Scientist: The target is the cation efflux protein cytoplasmic domain-containing protein from the TACK group, possibly just one domain of it: MIKVLESTLASVDGVKGIHNLRIRQAGKKIFADVHLEVDRKLTVKEAHSICDEAERRLKQKLSNVDIVIHIEPEGEEQSQYV

The starting design is an antibody Fv, numbered sequentially along each chain: VH: QVQLQESGPGLVKPSETLSLTCTVSGGSDSSSYYQAGWIRQPPGKGLEWIGSIDSSGSTLYNPSLKSRVTISVDTSKNQFSLKMNSMTAADTAVYYCARDRGFRYDSGSGWALLWFQYWGQGTLVTVSS VL: QSALTQPPSVSGAPGQRVAISCTGSSANIGDGNAVHWYQQLPRTAPKLLIYGDDNRASGVPDRFSGSQSGTSASLVITGLQPEDEADYFCQSWDDSLRGIVFGTGTKVTVL

Co-folded model of the target and the binder:
Amino acid sequence: MIKVLESTLASVDGVKGIHNLRIRQAGKKIFADVHLEVDRKLTVKEAHSICDEAERRLKQKLSNVDIVIHIEPEGEEQSQYV
Amino acid sequence: QVQLQESGPGLVKPSETLSLTCTVSGGSDSSSYYQAGWIRQPPGKGLEWIGSIDSSGSTLYNPSLKSRVTISVDTSKNQFSLKMNSMTAADTAVYYCARDRGFRYDSGSGWALLWFQYWGQGTLVTVSS
Amino acid sequence: QSALTQPPSVSGAPGQRVAISCTGSSANIGDGNAVHWYQQLPRTAPKLLIYGDDNRASGVPDRFSGSQSGTSASLVITGLQPEDEADYFCQSWDDSLRGIVFGTGTKVTVL
Repeated sequence: MIKVLESTLASVDGVKGIHNLRIRQAGKKIFADVHLEVDRKLTVKEAHSICDEAERRLKQKLSNVDIVIHIEPEGEEQSQYV
Repeated sequence: QVQLQESGPGLVKPSETLSLTCTVSGGSDSSSYYQAGWIRQPPGKGLEWIGSIDSSGSTLYNPSLKSRVTISVDTSKNQFSLKMNSMTAADTAVYYCARDRGFRYDSGSGWALLWFQYWGQGTLVTVSS
Repeated sequence: QSALTQPPSVSGAPGQRVAISCTGSSANIGDGNAVHWYQQLPRTAPKLLIYGDDNRASGVPDRFSGSQSGTSASLVITGLQPEDEADYFCQSWDDSLRGIVFGTGTKVTVL
């Protein structure tokens, strides 16, 4: 399931990376929480559009998923944790 | 639009070292994370993965070639390189550099998800005896 | 070493459907690793066609589709066109080798 989520998010134009992907399942319901990394120079409108597309594609791949997406600029912090 | 270009000698003598460089241009000038690789194709044959490197310098090599392959990256020049020691006639092939779209995965799972979005045009390397 | 197995060739008339199999093992496709597909036109570099089993790369017509089941994957071309005549390669990750493996390649011929 994690591979499916990561592969799907990697398909979304404008997404530069992800971190803190968390998944839990309660019965048939899937709950996911993820941080999407985007270009630091995007407007709020552009970032929101990317987030909407990411959510749309995830819901197409995974029936019955609730997802929370946190938009963040790509930056130096990612290099410290892996 | 991202473009890749291989450069290096087209002819290598047996037992010598191949040295190729791939230069990345045409995209946004970004310090974003990416993964890149070297793939070869003997004339009339299929594709063989040589190894990969990410923009942080971490490497992974085809186990059958690992003992004689070194891949390195210079992000300040938007370049990554291949060195392959002890070349033989069996190493005659078109050598491609390739990279992903530029995507950082959550922790070390990225190698298993790697696909090559952008390819160089390839360079023929002949090992003549 | 372990390559993903593809038929050497398939053929079809214009407008027909062709399917290209990519047969792996439990160490690669069967371990849940995604399959990617590349088109290689004569004398050119490979070009990404399908990634993550079933996602079309930008500019790829919707007559190309991918799927995966068990230890195998399939690329389907419907409405076959003369420009689809090319070599096609699948790719996956092999957990036993800890490396990328390509398929043996399939030549598609348009009759």

Where does it sit?

Colleague: All structures and outcomes here are computed, and none comes from an assay. VH CDR-H3 lies against the target's helix around E6 and A10, the following loop, and the strand from K16 to H19, and reaches E37. VL meets the target's helical residues K3, S11 and K61.

Scientist: The first trial is VH R104W. The arginine makes backbone-to-backbone hydrogen bonds with target K16 and I18 and a salt bridge with E37. What happens?

Colleague: The variant is a much poorer predicted binder than the starting design, with no reliable pose. Tryptophan cannot form the salt bridge, which may help hold the two backbones together.

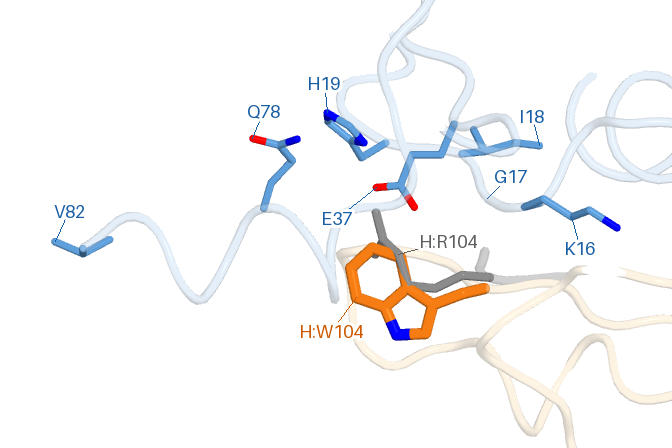
VH R104W near target K16, I18 and E37, with the old side chain gray, the new one orange and target residues blue. Dashes in these pictures mark polar contacts in a single prediction; the discussion ignores those that don't recur across predictions.

Scientist: What about VH R104L, a smaller hydrophobic replacement for that E37 partner?

Colleague: It too is a far poorer predicted binder, and its placement is uncertain. That points to the missing charge more than to tryptophan's bulk.

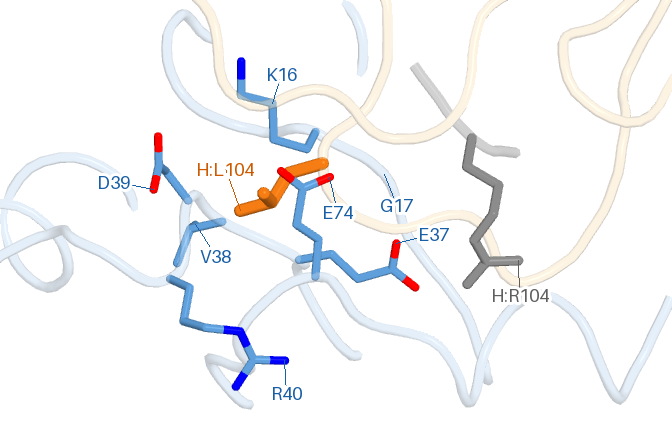
VH R104L, laid onto the earlier pose, with target K16, G17 and E37.

Scientist: VH R101 hydrogen-bonds to the backbone of target A10, V12 and V15. How does R101I fare?

Colleague: We get a much poorer predicted binder without a dependable pose. Arginine can donate hydrogen bonds to carbonyls exposed where a helix ends, and isoleucine's side chain has no donor.

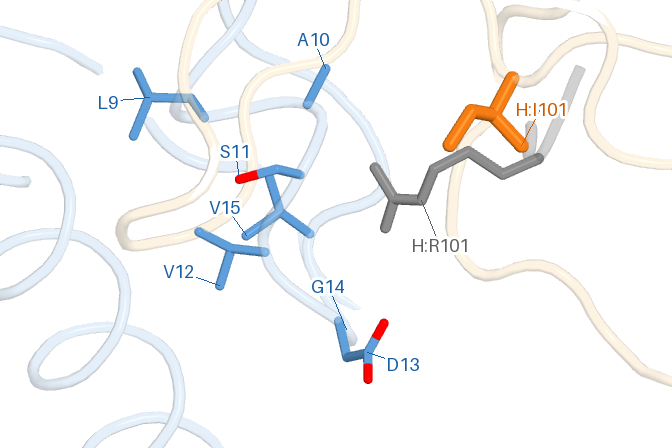
VH R101I, laid onto the earlier pose, with target A10, V12 and V15.

Scientist: VL N55, in CDR-L2, has no consistent contact with the target. What does N55D do?

Colleague: It makes a poorer predicted binder, although the aspartate forms a salt bridge with target K61. VL D54 already pairs with that lysine, so perhaps another acid mostly adds repulsion within the loop.

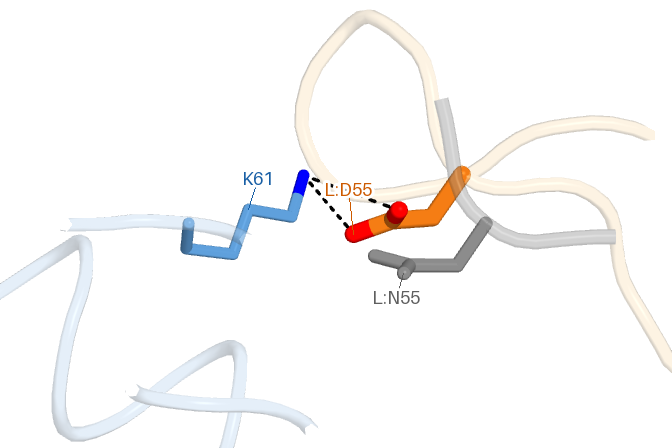
VL N55D with target K61.

Scientist: Next is VH F103Y. The phenylalanine rests against target L9, A10 and V15 through I18.

Colleague: This is a far poorer predicted binder, and no convincing pose emerges. The ring's niche is probably too tight or too nonpolar for an added hydroxyl.

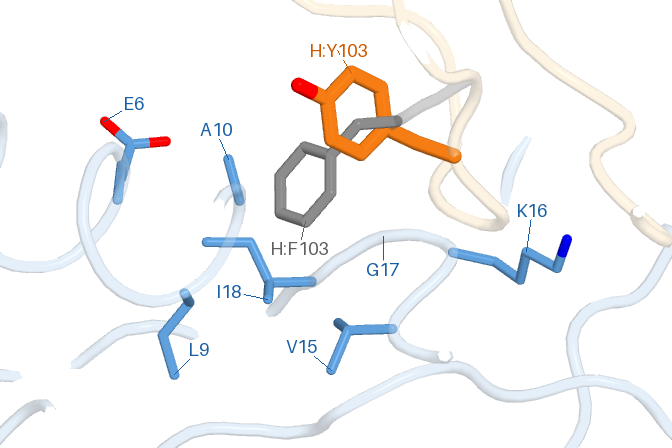
VH F103Y, laid onto the earlier pose, with target L9, A10, V15 and I18.

Scientist: And VH R104D, reversing the charge that pairs with target E37?

Colleague: A much poorer predicted binder results, again with no trustworthy pose. Like tryptophan and leucine, aspartate removes the positive charge, and it would probably repel E37 as well.

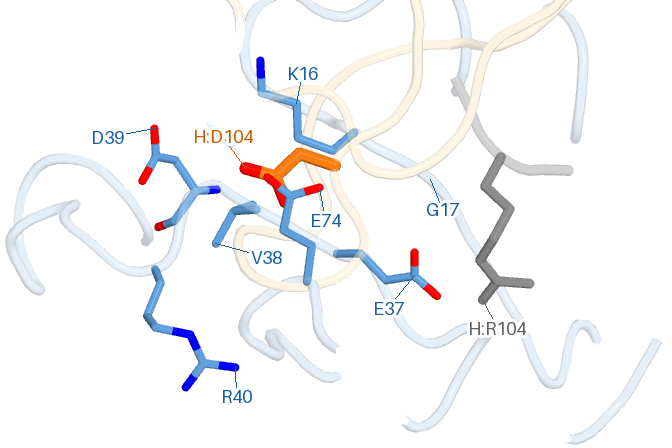
VH R104D, laid onto the earlier pose, with target K16, E37 and D39.

Scientist: VH R101T puts a polar side chain where arginine reaches the target's backbone at A10, V12 and V15. What comes of it?

Colleague: It is a far poorer predicted binder and cannot be placed with confidence. Threonine has a donor but is short, so together with isoleucine it suggests that the position needs both reach and hydrogen bonding.

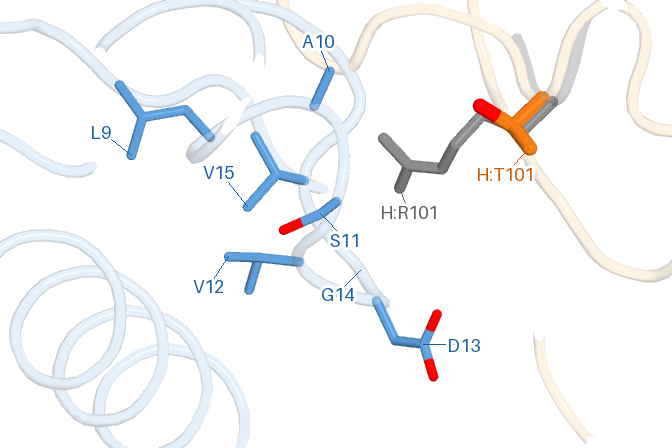
VH R101T, laid onto the earlier pose, with target A10, V12 and V15.

Scientist: VL A34, in CDR-L1, makes no lasting target contact. How about A34P?

Colleague: That is a better predicted binder and becomes the incumbent. The proline only grazes target S7, which hardly explains the gain. It may steady the loop by restricting its backbone.

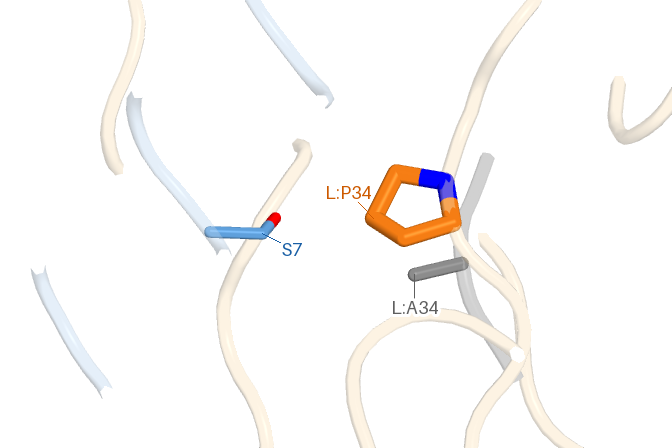
VL A34P with target S7.

Scientist: Then VL P34K replaces that light touch on S7 with a long, charged side chain.

Colleague: The result is a poorer predicted binder than the incumbent. The lysine packs against S7 but lies near the like charge of target K61. VL Y51 and N55 gain hydrogen bonds to target D13 and R57, respectively, while VH F103 loses L9, VH Y105 loses A10, and VH D106 loses its backbone hydrogen bond to E6. Repulsion may shift the Fv at the expense of CDR-H3.

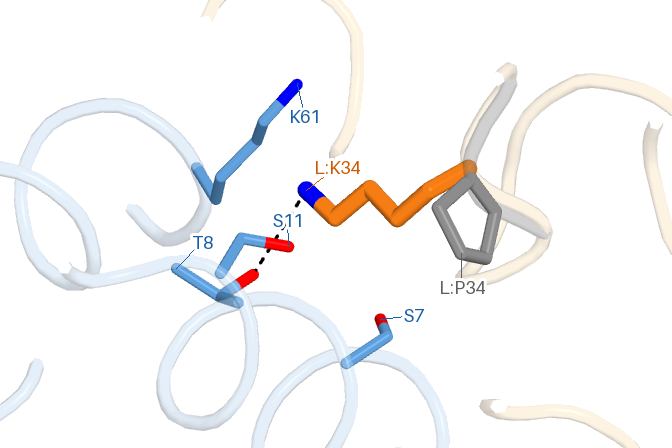
VL P34K, with the old binder laid onto the new pose, near target S7 and K61.

Scientist: VL Y51 is a framework residue lying against target S11. What does Y51W give?

Colleague: A poorer predicted binder, so tyrosine stays. Tryptophan touches both S7 and S11, so the contacts don't explain the decline. The larger ring may fit awkwardly.

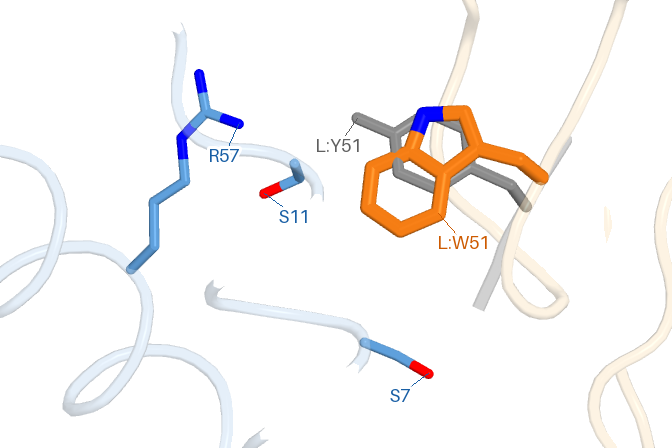
VL Y51W with target S7, S11 and R57.

Scientist: VH S109, in CDR-H3, hydrogen-bonds to target E6. And S109Q?

Colleague: It is about as good a predicted binder as the incumbent, which stays. Glutamine packs against E6 in place of the hydrogen bond, and VH D106 now sits near that like-charged glutamate. The serine's bond seems dispensable.

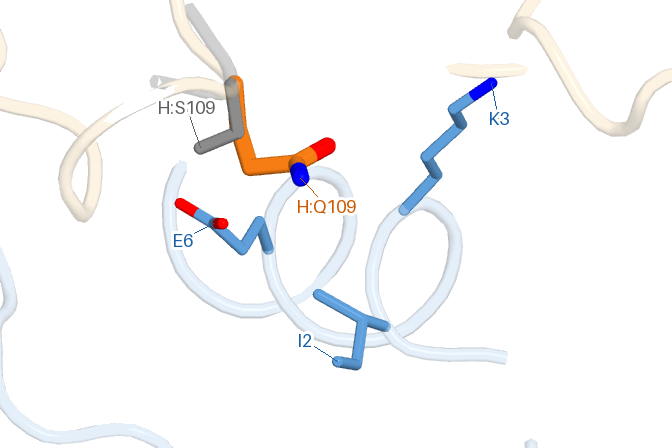
VH S109Q with target I2, K3 and E6.

Scientist: VH R104D comes up again, now alongside VL P34. The arginine still holds target K16, I18 and E37.

Colleague: Once more it is a much poorer predicted binder with no reliable pose. The proline apparently cannot make up for the lost arginine.

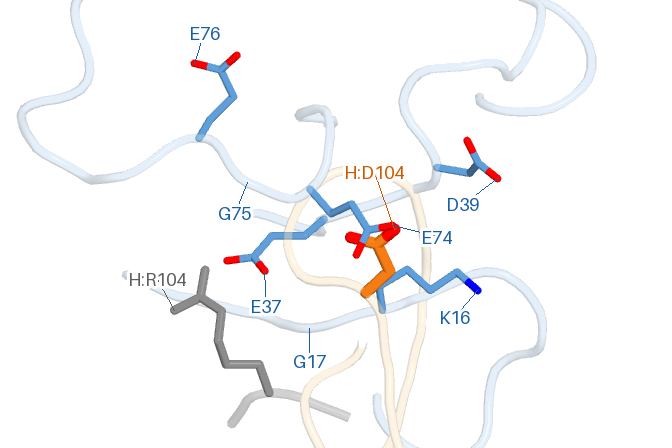
VH R104D, laid onto the earlier pose, with target K16, E37 and E74.

Scientist: VH W115, in CDR-H3, leans on target A10. What happens with W115L?

Colleague: Leucine yields a poorer predicted binder. It keeps no regular contact with the target, though VL P34 now packs against K3. Tryptophan's broad ring is probably needed to reach the small alanine.

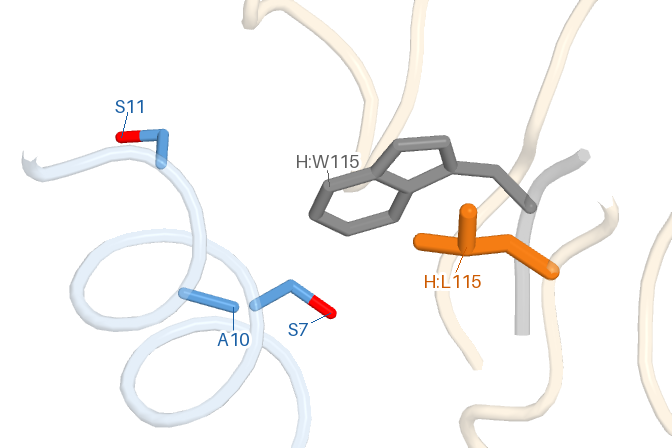
VH W115L with target S7, A10 and S11.

Scientist: Back to VL N55, which lacks a stable contact. How does N55F do?

Colleague: It is a better predicted binder and takes over as the incumbent. The ring packs against target T8, S11 and K61, while VH S109 loses its hydrogen bond to E6. Given the aspartate result, covering this patch seems more useful than pairing with its charge.

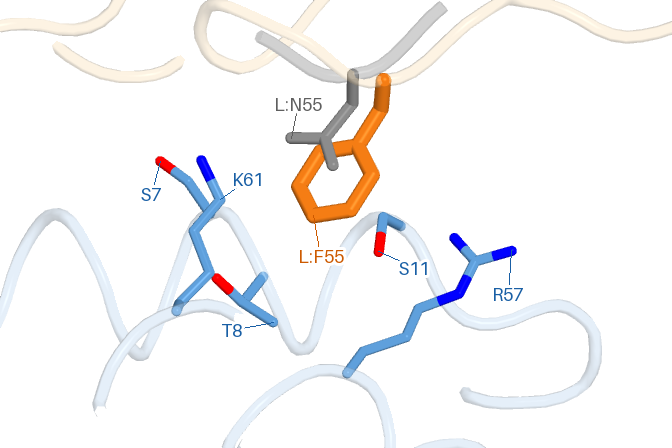
VL N55F with target T8, S11 and K61.

Scientist: VH Y33, in CDR-H1, just brushes target E74. What about Y33I?

Colleague: That variant is a far poorer predicted binder. Isoleucine makes no persistent contact, VH D29 loses a salt bridge with target K16, and VH Y105 comes off E6. VL Y51 gains a hydrogen bond to R57, and VL D53 a salt bridge with K61. The tyrosine may support the surrounding loops, since its own contact seems too slight to explain this.

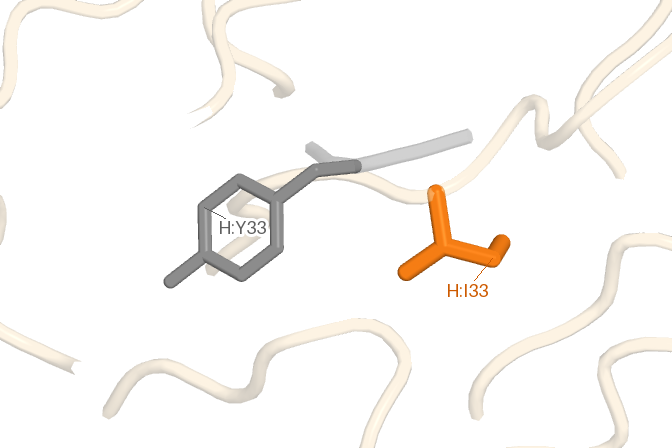
VH Y33I, with the old binder laid onto the new pose and no target residue close enough to draw.

Scientist: VL D53, in CDR-L2, makes only glancing contact with target K61. What does D53Y do?

Colleague: It gives a better predicted binder, the new incumbent. Tyrosine lies against target K3, V4 and S7, probably covering helix surface that the short aspartate leaves exposed.

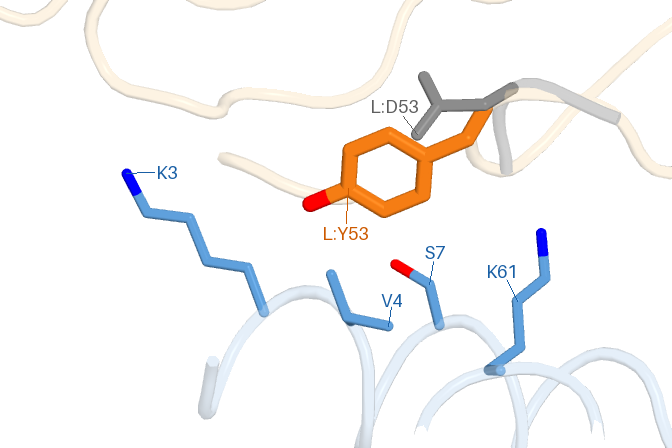
VL D53Y with target K3, V4, S7 and K61.

Scientist: Which design comes out best overall?

Colleague: The one carrying VL A34P+D53Y+N55F, with VH unchanged. It is a far better predicted binder than the start, and its interface is modelled with confidence: VH: QVQLQESGPGLVKPSETLSLTCTVSGGSDSSSYYQAGWIRQPPGKGLEWIGSIDSSGSTLYNPSLKSRVTISVDTSKNQFSLKMNSMTAADTAVYYCARDRGFRYDSGSGWALLWFQYWGQGTLVTVSS VL: QSALTQPPSVSGAPGQRVAISCTGSSANIGDGNPVHWYQQLPRTAPKLLIYGYDFRASGVPDRFSGSQSGTSASLVITGLQPEDEADYFCQSWDDSLRGIVFGTGTKVTVL

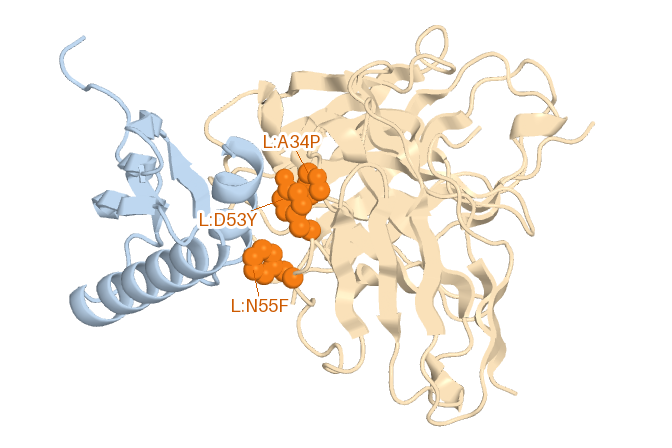
The final complex, with the target pale blue, the binder pale orange and the substituted side chains as orange spheres.

Scientist: So what does this target want from a binder?

Colleague: The predictions favor keeping the CDR-H3 core: VH R101 for the target's backbone at A10 and V15, F103 for the niche by L9 and I18, R104 for the strand and E37, and W115 over A10. They also favor retaining VH Y33 and VL Y51. VH D106 against the target's I18 to L21, VL N33 at K3 and VL D54 at K61 contribute contacts too, though no trial changes them.

Predicted gains come from proline at VL 34 and from aromatic rings at VL 53 and 55 that cover the target's helix from K3 to S11. The predictions argue against replacing either arginine, adding a hydroxyl at VH 103, enlarging VL 51, or bringing lysine at VL 34 or aspartate at VL 55 close to target K61.